# A nanobody against the basic face of a Pediococcus OB-fold protein

An arginine stood out from a loop at the site studied here, beside strands carrying a second arginine, several lysines and a small hydrophobic patch. The site belonged to an OB-fold nucleic acid binding domain-containing protein from Pediococcus, and the binder was a 118-residue nanobody (VHH). All structures and outcomes described here were computed predictions, and none was measured.

Target sequence: MEKISGFITSKIKIVKYSPFLLRFEVTDKDDHKTNVIIHKNGLTFFEQANQGSAVELHGIYNERKQFVIKEFKVFNSAVMI

Starting nanobody: QVKLEESGGGLVQAGGSLRLSCAASGSISDIVFVGWFRQAPGKEREFVADIDWDGSDTYYADSVKGRFTIYRDNYKNTVYLQMNSLKPEDTAVYYCNAQDTDTEEQYWGQGTQVTVSS

Modelled complex:
């Protein structure tokens, strides 16, 4: 399982409501942009996170180069990250 | 069941252009992503381009960025790949692919041959 850290640099798009699926972009400290999706615990993620939020994400890349989140932390203070 | 039908492949000289089409039919309400992959003889299948089913977001492999454009017709269940500035290295069978959120199931077309001559 791989890890990425960075900031959410796009709107958090609700791709589908049932089953719940989100897609967004994360940009790391080196300006690398990652296309990210989440199914499981997507509602919990949506309640915690906004564009601009700092995140630490654990997951896997699929064949479409999307990072599929398995576990996450959302940080409410950018200064501490 | 989702059925994908590709068209638009052919033979073209280097520097030329082609447009591939992928028509989706069947149980399409669950499709979330549609895209293109390609496979050259003796090589692994590789990602080319992807679009959200609503047409709003696109993603490209680095090797085609700036030369290929993926887009969706808002009035048809059809996704297009406009391929410009074609190179011999683009020669491959191009496969349309659709992804369903429900099972992470992927659906594949039968492929269309693109051949770029020097």
């Amino acid at each position: 399982m791989e890890k990425i850290s960075g900031f959410i640099t796009s709107k958090i798009k609700i791709v589908k409501y049932s089953p719940f699926l989100l897609r967004f972009e994360v940009t790391d400290k080196d300006d690398h942009k990652t296309n990210v999706i989440i199914h499981k615990n997507g509602l919990t993620f949506f309640e915690q996170a906004n564009q601009g939020s700092a995140v630490e994400l654990h997951g896997i890349y699929n064949e479409r180069k999307q990072f599929v989140i398995k576990e996450f932390k959302v940080f409410n203070s950018a200064v501490m990250i | 069941q989702v059925k994908l039908e590709e068209s638009g492949g052919g033979l073209v000289q280097a520097g030329g252009s082609l447009r591939l089409s992928c028509a989706a039919s069947g149980s399409i309400s669950d499709i979330v992503f549609v895209g293109w992959f390609r496979q050259a003889p003796g090589k692994e299948r590789e990602f080319v381009a992807d679009i959200d089913w609503d047409g709003s977001d696109t993603y490209y492999a680095d090797s085609v960025k700036g030369r290929f454009t993926i887009y969706r017709d808002n009035y048809k269940n059809t996704v297009y790949l406009q391929m410009n500035s074609l190179k011999p290295e683009d020669t491959a069978v191009y496969y349309c692919n659709a992804q369903d959120t429900d099972t992470e199931e992927q659906y594949w077309g039968q492929g269309t041959q693109v051949t770029v001559s020097s």

Residues were numbered sequentially along each chain, not by an antibody scheme. Each round introduced mutations into the best design so far, the parent, and was judged against it.

## The hydrophobic patch

In round 1, following F33N, predicted binding was reduced. The binder's Phe33, in CDR1, had rested against target Val15, Leu21, Arg23, Ile37 and Gln66, whereas the variant could not be placed reliably. A short, polar amide was probably a poor substitute for a ring covering so much nonpolar surface.

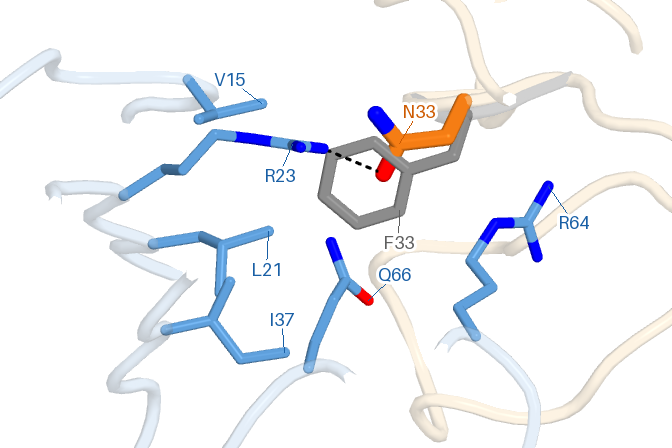
F33N, with the old side chain in gray, the new one in orange and target residues, including Val15, Leu21 and Ile37, in blue. Dashes in these pictures mark polar contacts in a single prediction; the text follows the consensus of the predictions, so the two can differ.

With F33M and D52Y in round 2, modelled binding came out weaker than for the parent. Besides removing the Phe33 ring, the pair took away Asp52 in CDR2, which had formed salt bridges with target Lys13 and Arg23. No dependable complex emerged, and the two effects could not be separated.

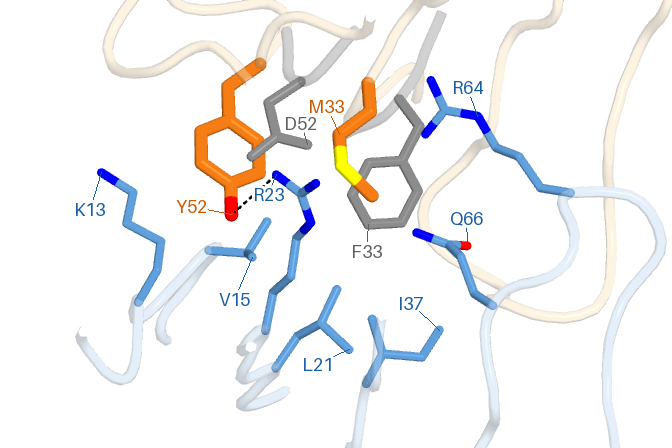
F33M and D52Y with target Lys13, Val15, Leu21, Arg23 and Ile37.

## Around the target's Arg64 loop

The round 3 variant, N97W with Q99D, had lower predicted affinity than the parent. Both CDR3 residues had met target Arg64, Asn97 through a hydrogen bond and Gln99 through packing. Tryptophan may have crowded the arginine, although the new arrangement was too uncertain to show this.

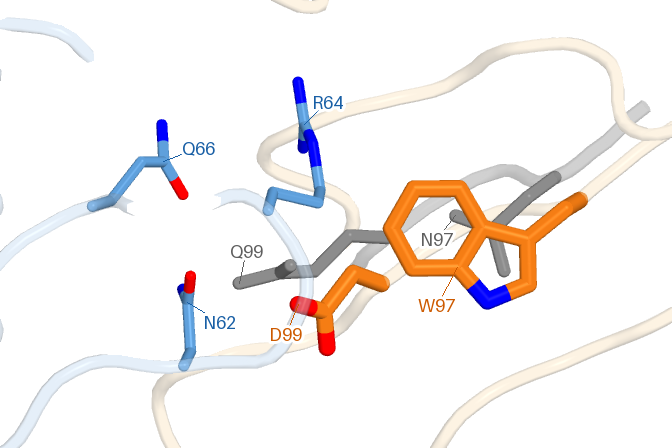
N97W and Q99D with target Asn62, Arg64 and Gln66.

Following D30K and N97R in round 4, computed binding was reduced. The binder's Asp30 had paired with target Lys16, and Asn97 with Arg64, so each mutation put a positive charge where the partner was already positive. Repulsion was a plausible cause, though no clear binding mode remained to inspect.

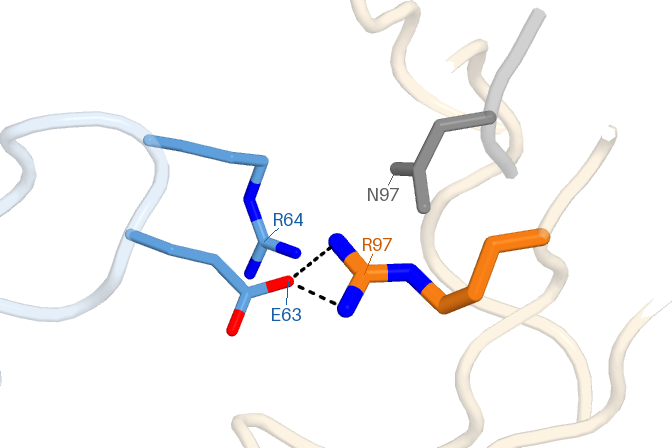
N97R with target Glu63 and Arg64.

With N97H and D102N in round 5, predicted binding came out weaker. Histidine replaced the amide that had bonded to target Arg64 with a larger ring, while the binder's Asp102 had only grazed target Pro19. The variant's contacts were unresolved, but the old ones made position 97 the likelier cause.

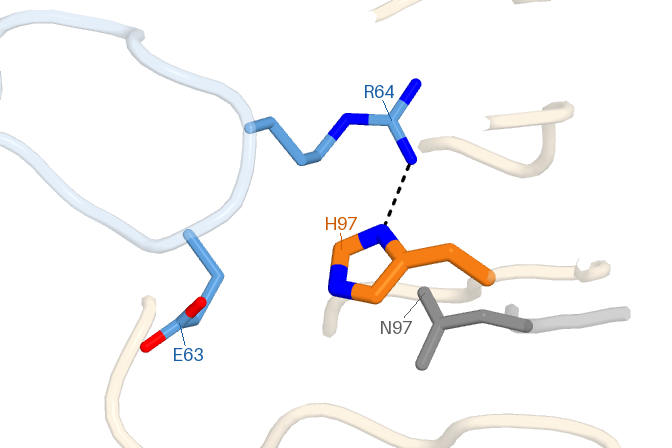
N97H with target Glu63 and Arg64.

The round 6 variant, S29M with N97F, had far lower predicted affinity and no trustworthy orientation. The binder's Ser29 had scarcely reached target Lys16. At position 97, phenylalanine added bulk and could offer target Arg64 no side-chain hydrogen bond, which may have contributed to the loss.

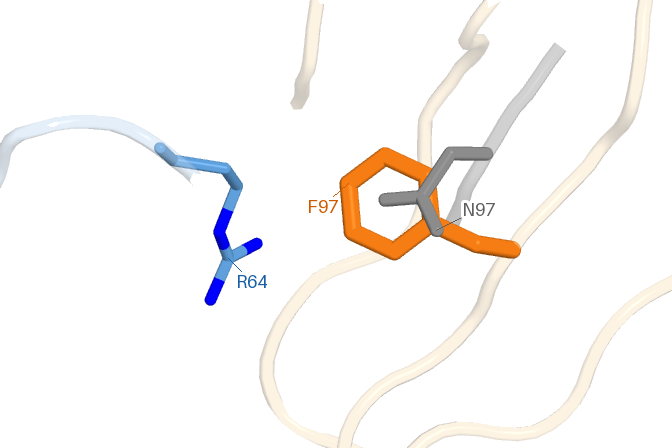
N97F with target Arg64.

## CDR1 and CDR2 across the strands

Following F33L and G35I in round 7, modelled binding was greatly reduced. Leucine kept position 33 hydrophobic but lacked the broad ring, and isoleucine added a branched side chain where the binder's Gly35 had lain just within reach of target Arg64. Either could have spoiled the fit, and no reliable structure distinguished them.

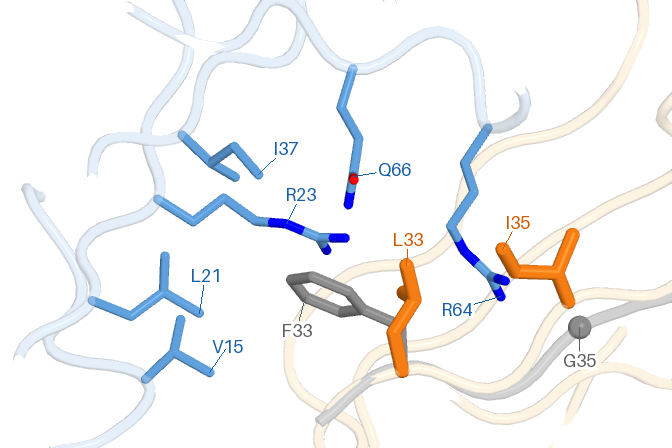
F33L and G35I laid onto the parent's pose, with target Val15, Leu21, Ile37 and Arg64.

With V34K and D102I in round 8, predicted binding came out far weaker. The binder's Val34 and Asp102 had only brushed target Arg64 and Pro19, respectively, and the variant's placement was uncertain, so contacts did not explain the loss. Position 34 usually points into a nanobody's core, where lysine might disturb the fold.

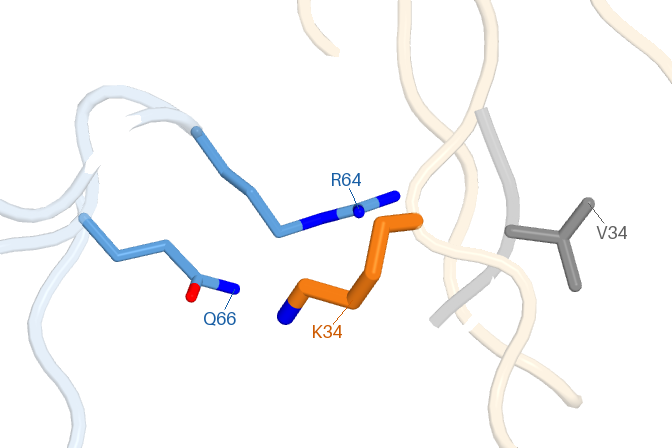
V34K laid onto the parent's pose, with target Arg64 and Gln66.

The round 9 variant, S56F, had predicted affinity similar to the parent's and was not kept. The binder's Ser56 had hydrogen-bonded to target Lys13, while phenylalanine found no lasting partner. That bond therefore appeared to contribute little.

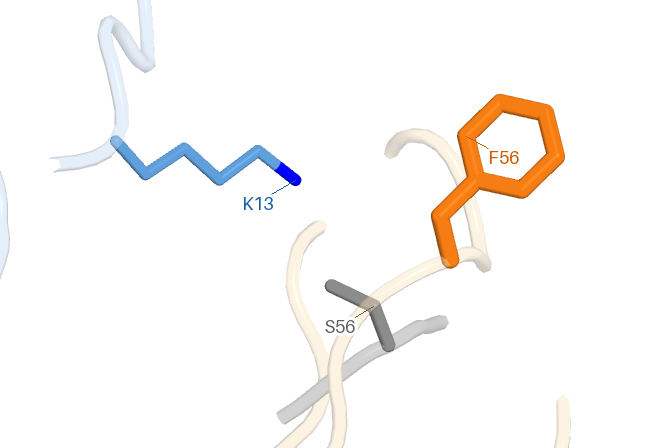
S56F with target Lys13.

Following F33Y and D57A in round 10, computed binding was reduced. Tyrosine brought a hydroxyl to the ring that had covered the hydrophobic patch, and alanine removed the binder's Asp57 salt bridge to target Lys13. With the complex poorly defined, neither could be blamed alone.

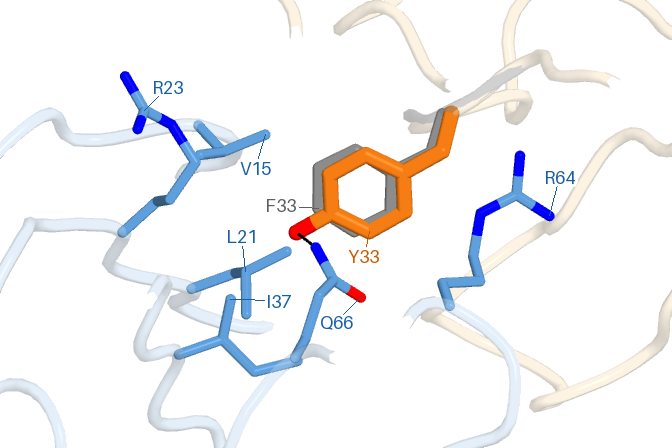
F33Y with target Val15, Leu21, Arg23, Ile37 and Gln66.

With D30N and D52E in round 11, predicted binding came out weaker, and the docking was again uncertain. The first mutation neutralized the partner of target Lys16. The second kept the charge that had faced target Lys13 and Arg23, but on a longer side chain that may have fitted less well.

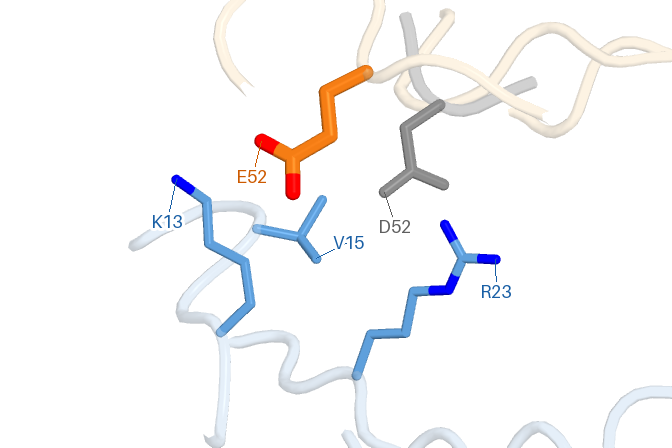
D52E with target Lys13, Val15 and Arg23.

The round 12 variant, D30S with N97R, had lower modelled affinity and no settled geometry. Serine gave up the salt bridge to target Lys16, and arginine again introduced bulk and like charge near target Arg64; both were possible causes. The starting design remained the parent.

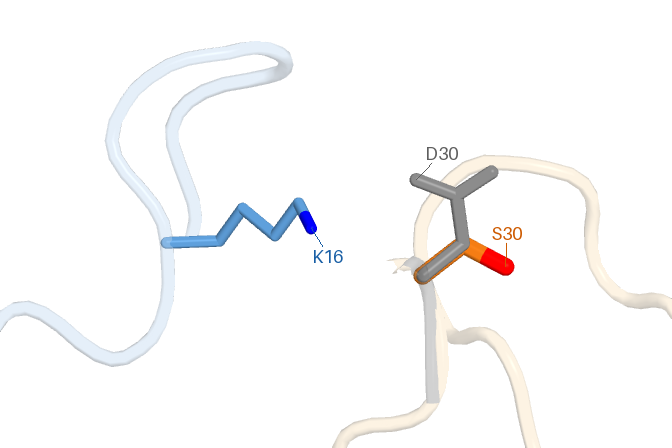
D30S laid onto the parent's pose, with target Lys16.

Following D52S in round 13, predicted binding was enhanced, and the variant became the parent. Asp52's salt bridges to target Lys13 and Arg23 gave way to a faint contact between serine and target Val15. Elsewhere, the binder's Asp57 gained a salt bridge to target Arg23, Tyr59 a hydrogen bond to Glu25, and Asp50 packing against Arg64. In CDR1, Asp30, Val32 and Phe33 lost their respective contacts with target Lys16, Val15 and Leu21.

A small, neutral residue may have let the acid-rich CDR2 settle differently on the strands. This reading also fitted the losses in the variants carrying the larger tyrosine and glutamate.

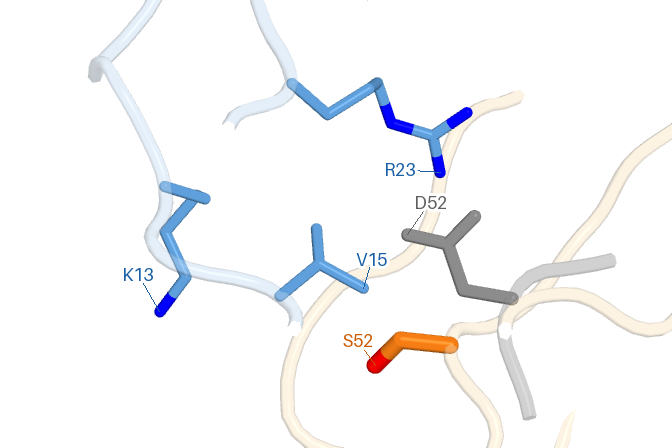
D52S with target Lys13, Val15 and Arg23.

## CDR3 and the target's loops

With T101Q and Q106N in round 14, modelled binding came out stronger, and both were carried forward. The binder's Gln101 lay against target Lys16 and Pro19, as Thr101 had in the parent. Asn106 kept its predecessor's packing against target Arg64 but exchanged packing on Glu63 for a hydrogen bond. That bond offered a possible explanation, although neither mutation was tested alone.

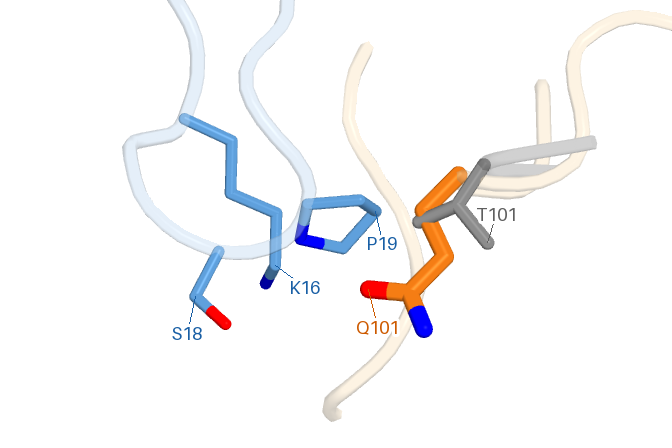
T101Q with target Lys16, Ser18 and Pro19.

The round 15 variant, combining G55D, Q99D and D100N, had higher predicted affinity and became the parent. The binder's Gln99 had hydrogen-bonded to target Arg64 and Gln66; Asp99 instead formed a salt bridge with Arg64 while still packing against it. Asp55 skimmed target Lys13, Ile14 and Val15, where glycine had made no stable contact, and position 100 stayed disengaged.

The binder's Asp50 and Asn97 gave up their polar bonds to target Arg64, and Asp50 its packing too. Meanwhile Phe33 gained packing against target Gln66, Ser52 against Val15, and Asp57 a backbone hydrogen bond to Arg23. Credit could not be divided, but the presence of Q99D here pointed to tryptophan as the likelier liability in round 3.

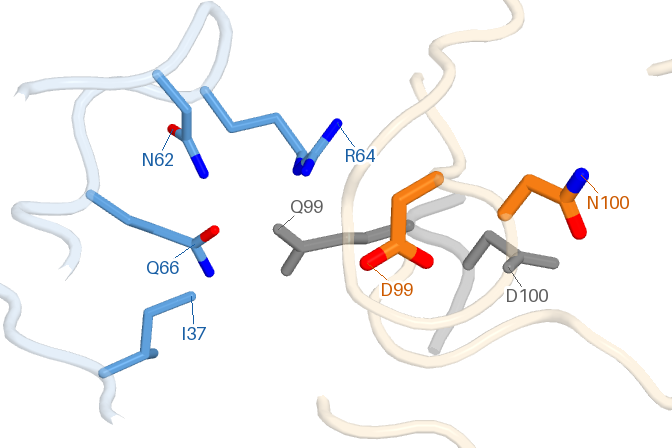
Q99D and D100N with target Ile37, Asn62, Arg64 and Gln66.

## The polar contacts of CDR2

Following D54Q and D102S in round 16, predicted binding was greatly reduced. The binder's Asp54, initially paired with target Lys13, had by then formed a salt bridge with Lys16. Glutamine only brushed target Val15, Lys16 and Tyr17. Since D102S gave up just a marginal contact with target Pro19, the missing charge at position 54 seemed the more probable cause.

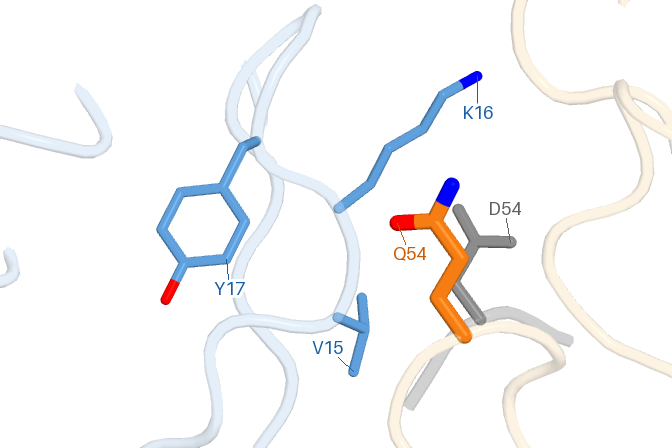
D54Q with target Val15, Lys16 and Tyr17.

With Y59F and D99E in round 17, computed binding came out far weaker. The binder's Phe59 still lay against target Glu25 and Asn35, and also reached Thr34, but lacked the hydroxyl that had bonded to Glu25. Glu99 preserved the salt bridge and packing with target Arg64, and Asp50 gained a hydrogen bond to target Asn35. The lost hydroxyl was the most evident suspect, although the longer acid might also have carried a cost.

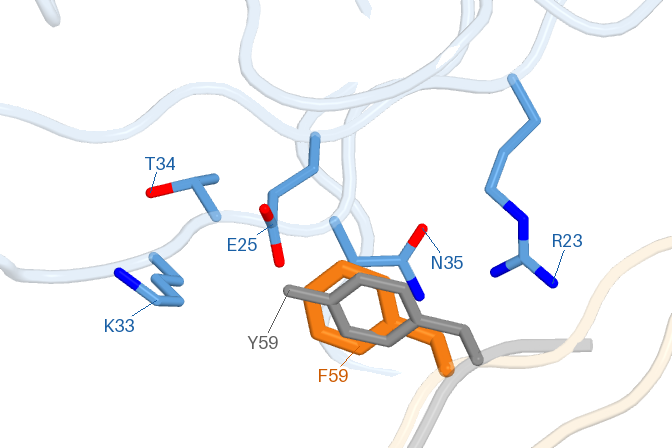
Y59F with target Arg23, Glu25, Thr34 and Asn35.

The round 18 variant, D54E with N97G, had higher predicted affinity than the round 15 parent and replaced it. Glu54 retained the salt bridge to target Lys16, while Gly97 hardly met target Arg64, against which Asn97 had packed. The binder's Asp50 gained hydrogen bonds to target Asn35 and Gln66, and its framework Trp108 gained one to Glu63. Extra room at position 97 may have helped, consistent with the losses whenever it was enlarged, but no variant isolated that position.

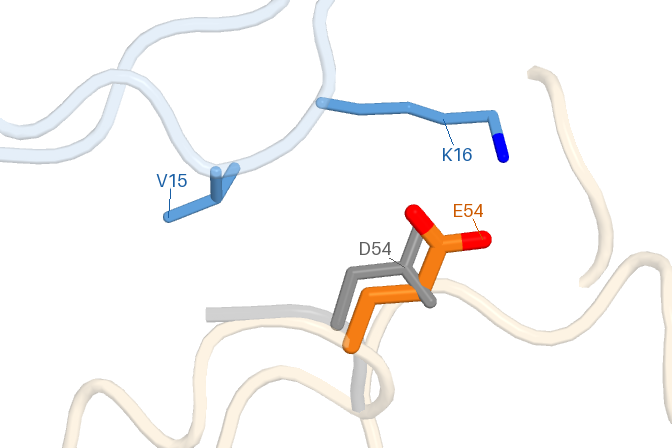
D54E with target Val15 and Lys16.

## The interface as a whole

The round 18 design was the best overall, with predicted binding far stronger than at the start. It carried D52S, D54E, G55D, N97G, Q99D, D100N, T101Q and Q106N.

Final sequence: QVKLEESGGGLVQAGGSLRLSCAASGSISDIVFVGWFRQAPGKEREFVADISWEDSDTYYADSVKGRFTIYRDNYKNTVYLQMNSLKPEDTAVYYCGADNQDTEENYWGQGTQVTVSS

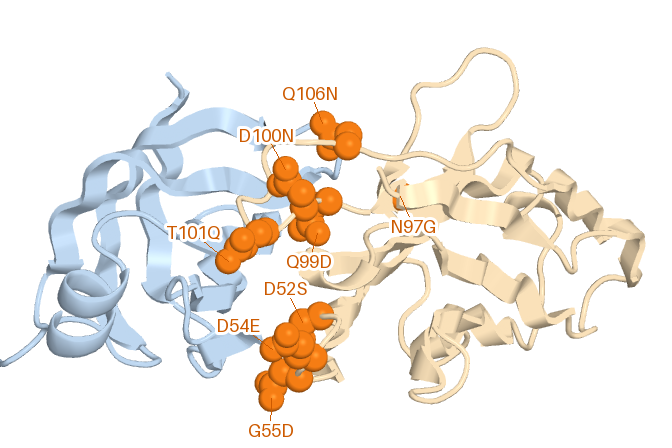
The final complex, with the target in pale blue, the binder in pale orange and side chains that differ from the start as orange spheres.

The predictions favored two aromatic residues surrounded by well-placed acids. On the binder, Phe33 covered target Val15, Arg23, Ile37 and Gln66, and Tyr59 offered both a ring for packing and a hydroxyl for target Glu25. The binder's Asp50 and Asp57 paired with target Arg23, either acid at position 54 with Lys16, and Asp99 with Arg64. Its Thr103, Asn106, Phe37 and Trp108 further engaged the target's Glu63–Arg64 loop, while framework Phe47 and Asp62 met target Lys65 and Lys33, respectively.

The predictions also favored small, neutral residues at binder positions 52 and, less certainly, 97, showing that not every salt bridge was worth keeping. They disfavored replacing Phe33 and, on the evidence of combined mutations only, enlarging position 97, neutralizing position 54, removing the Tyr59 hydroxyl or bringing positive charge toward this already basic surface.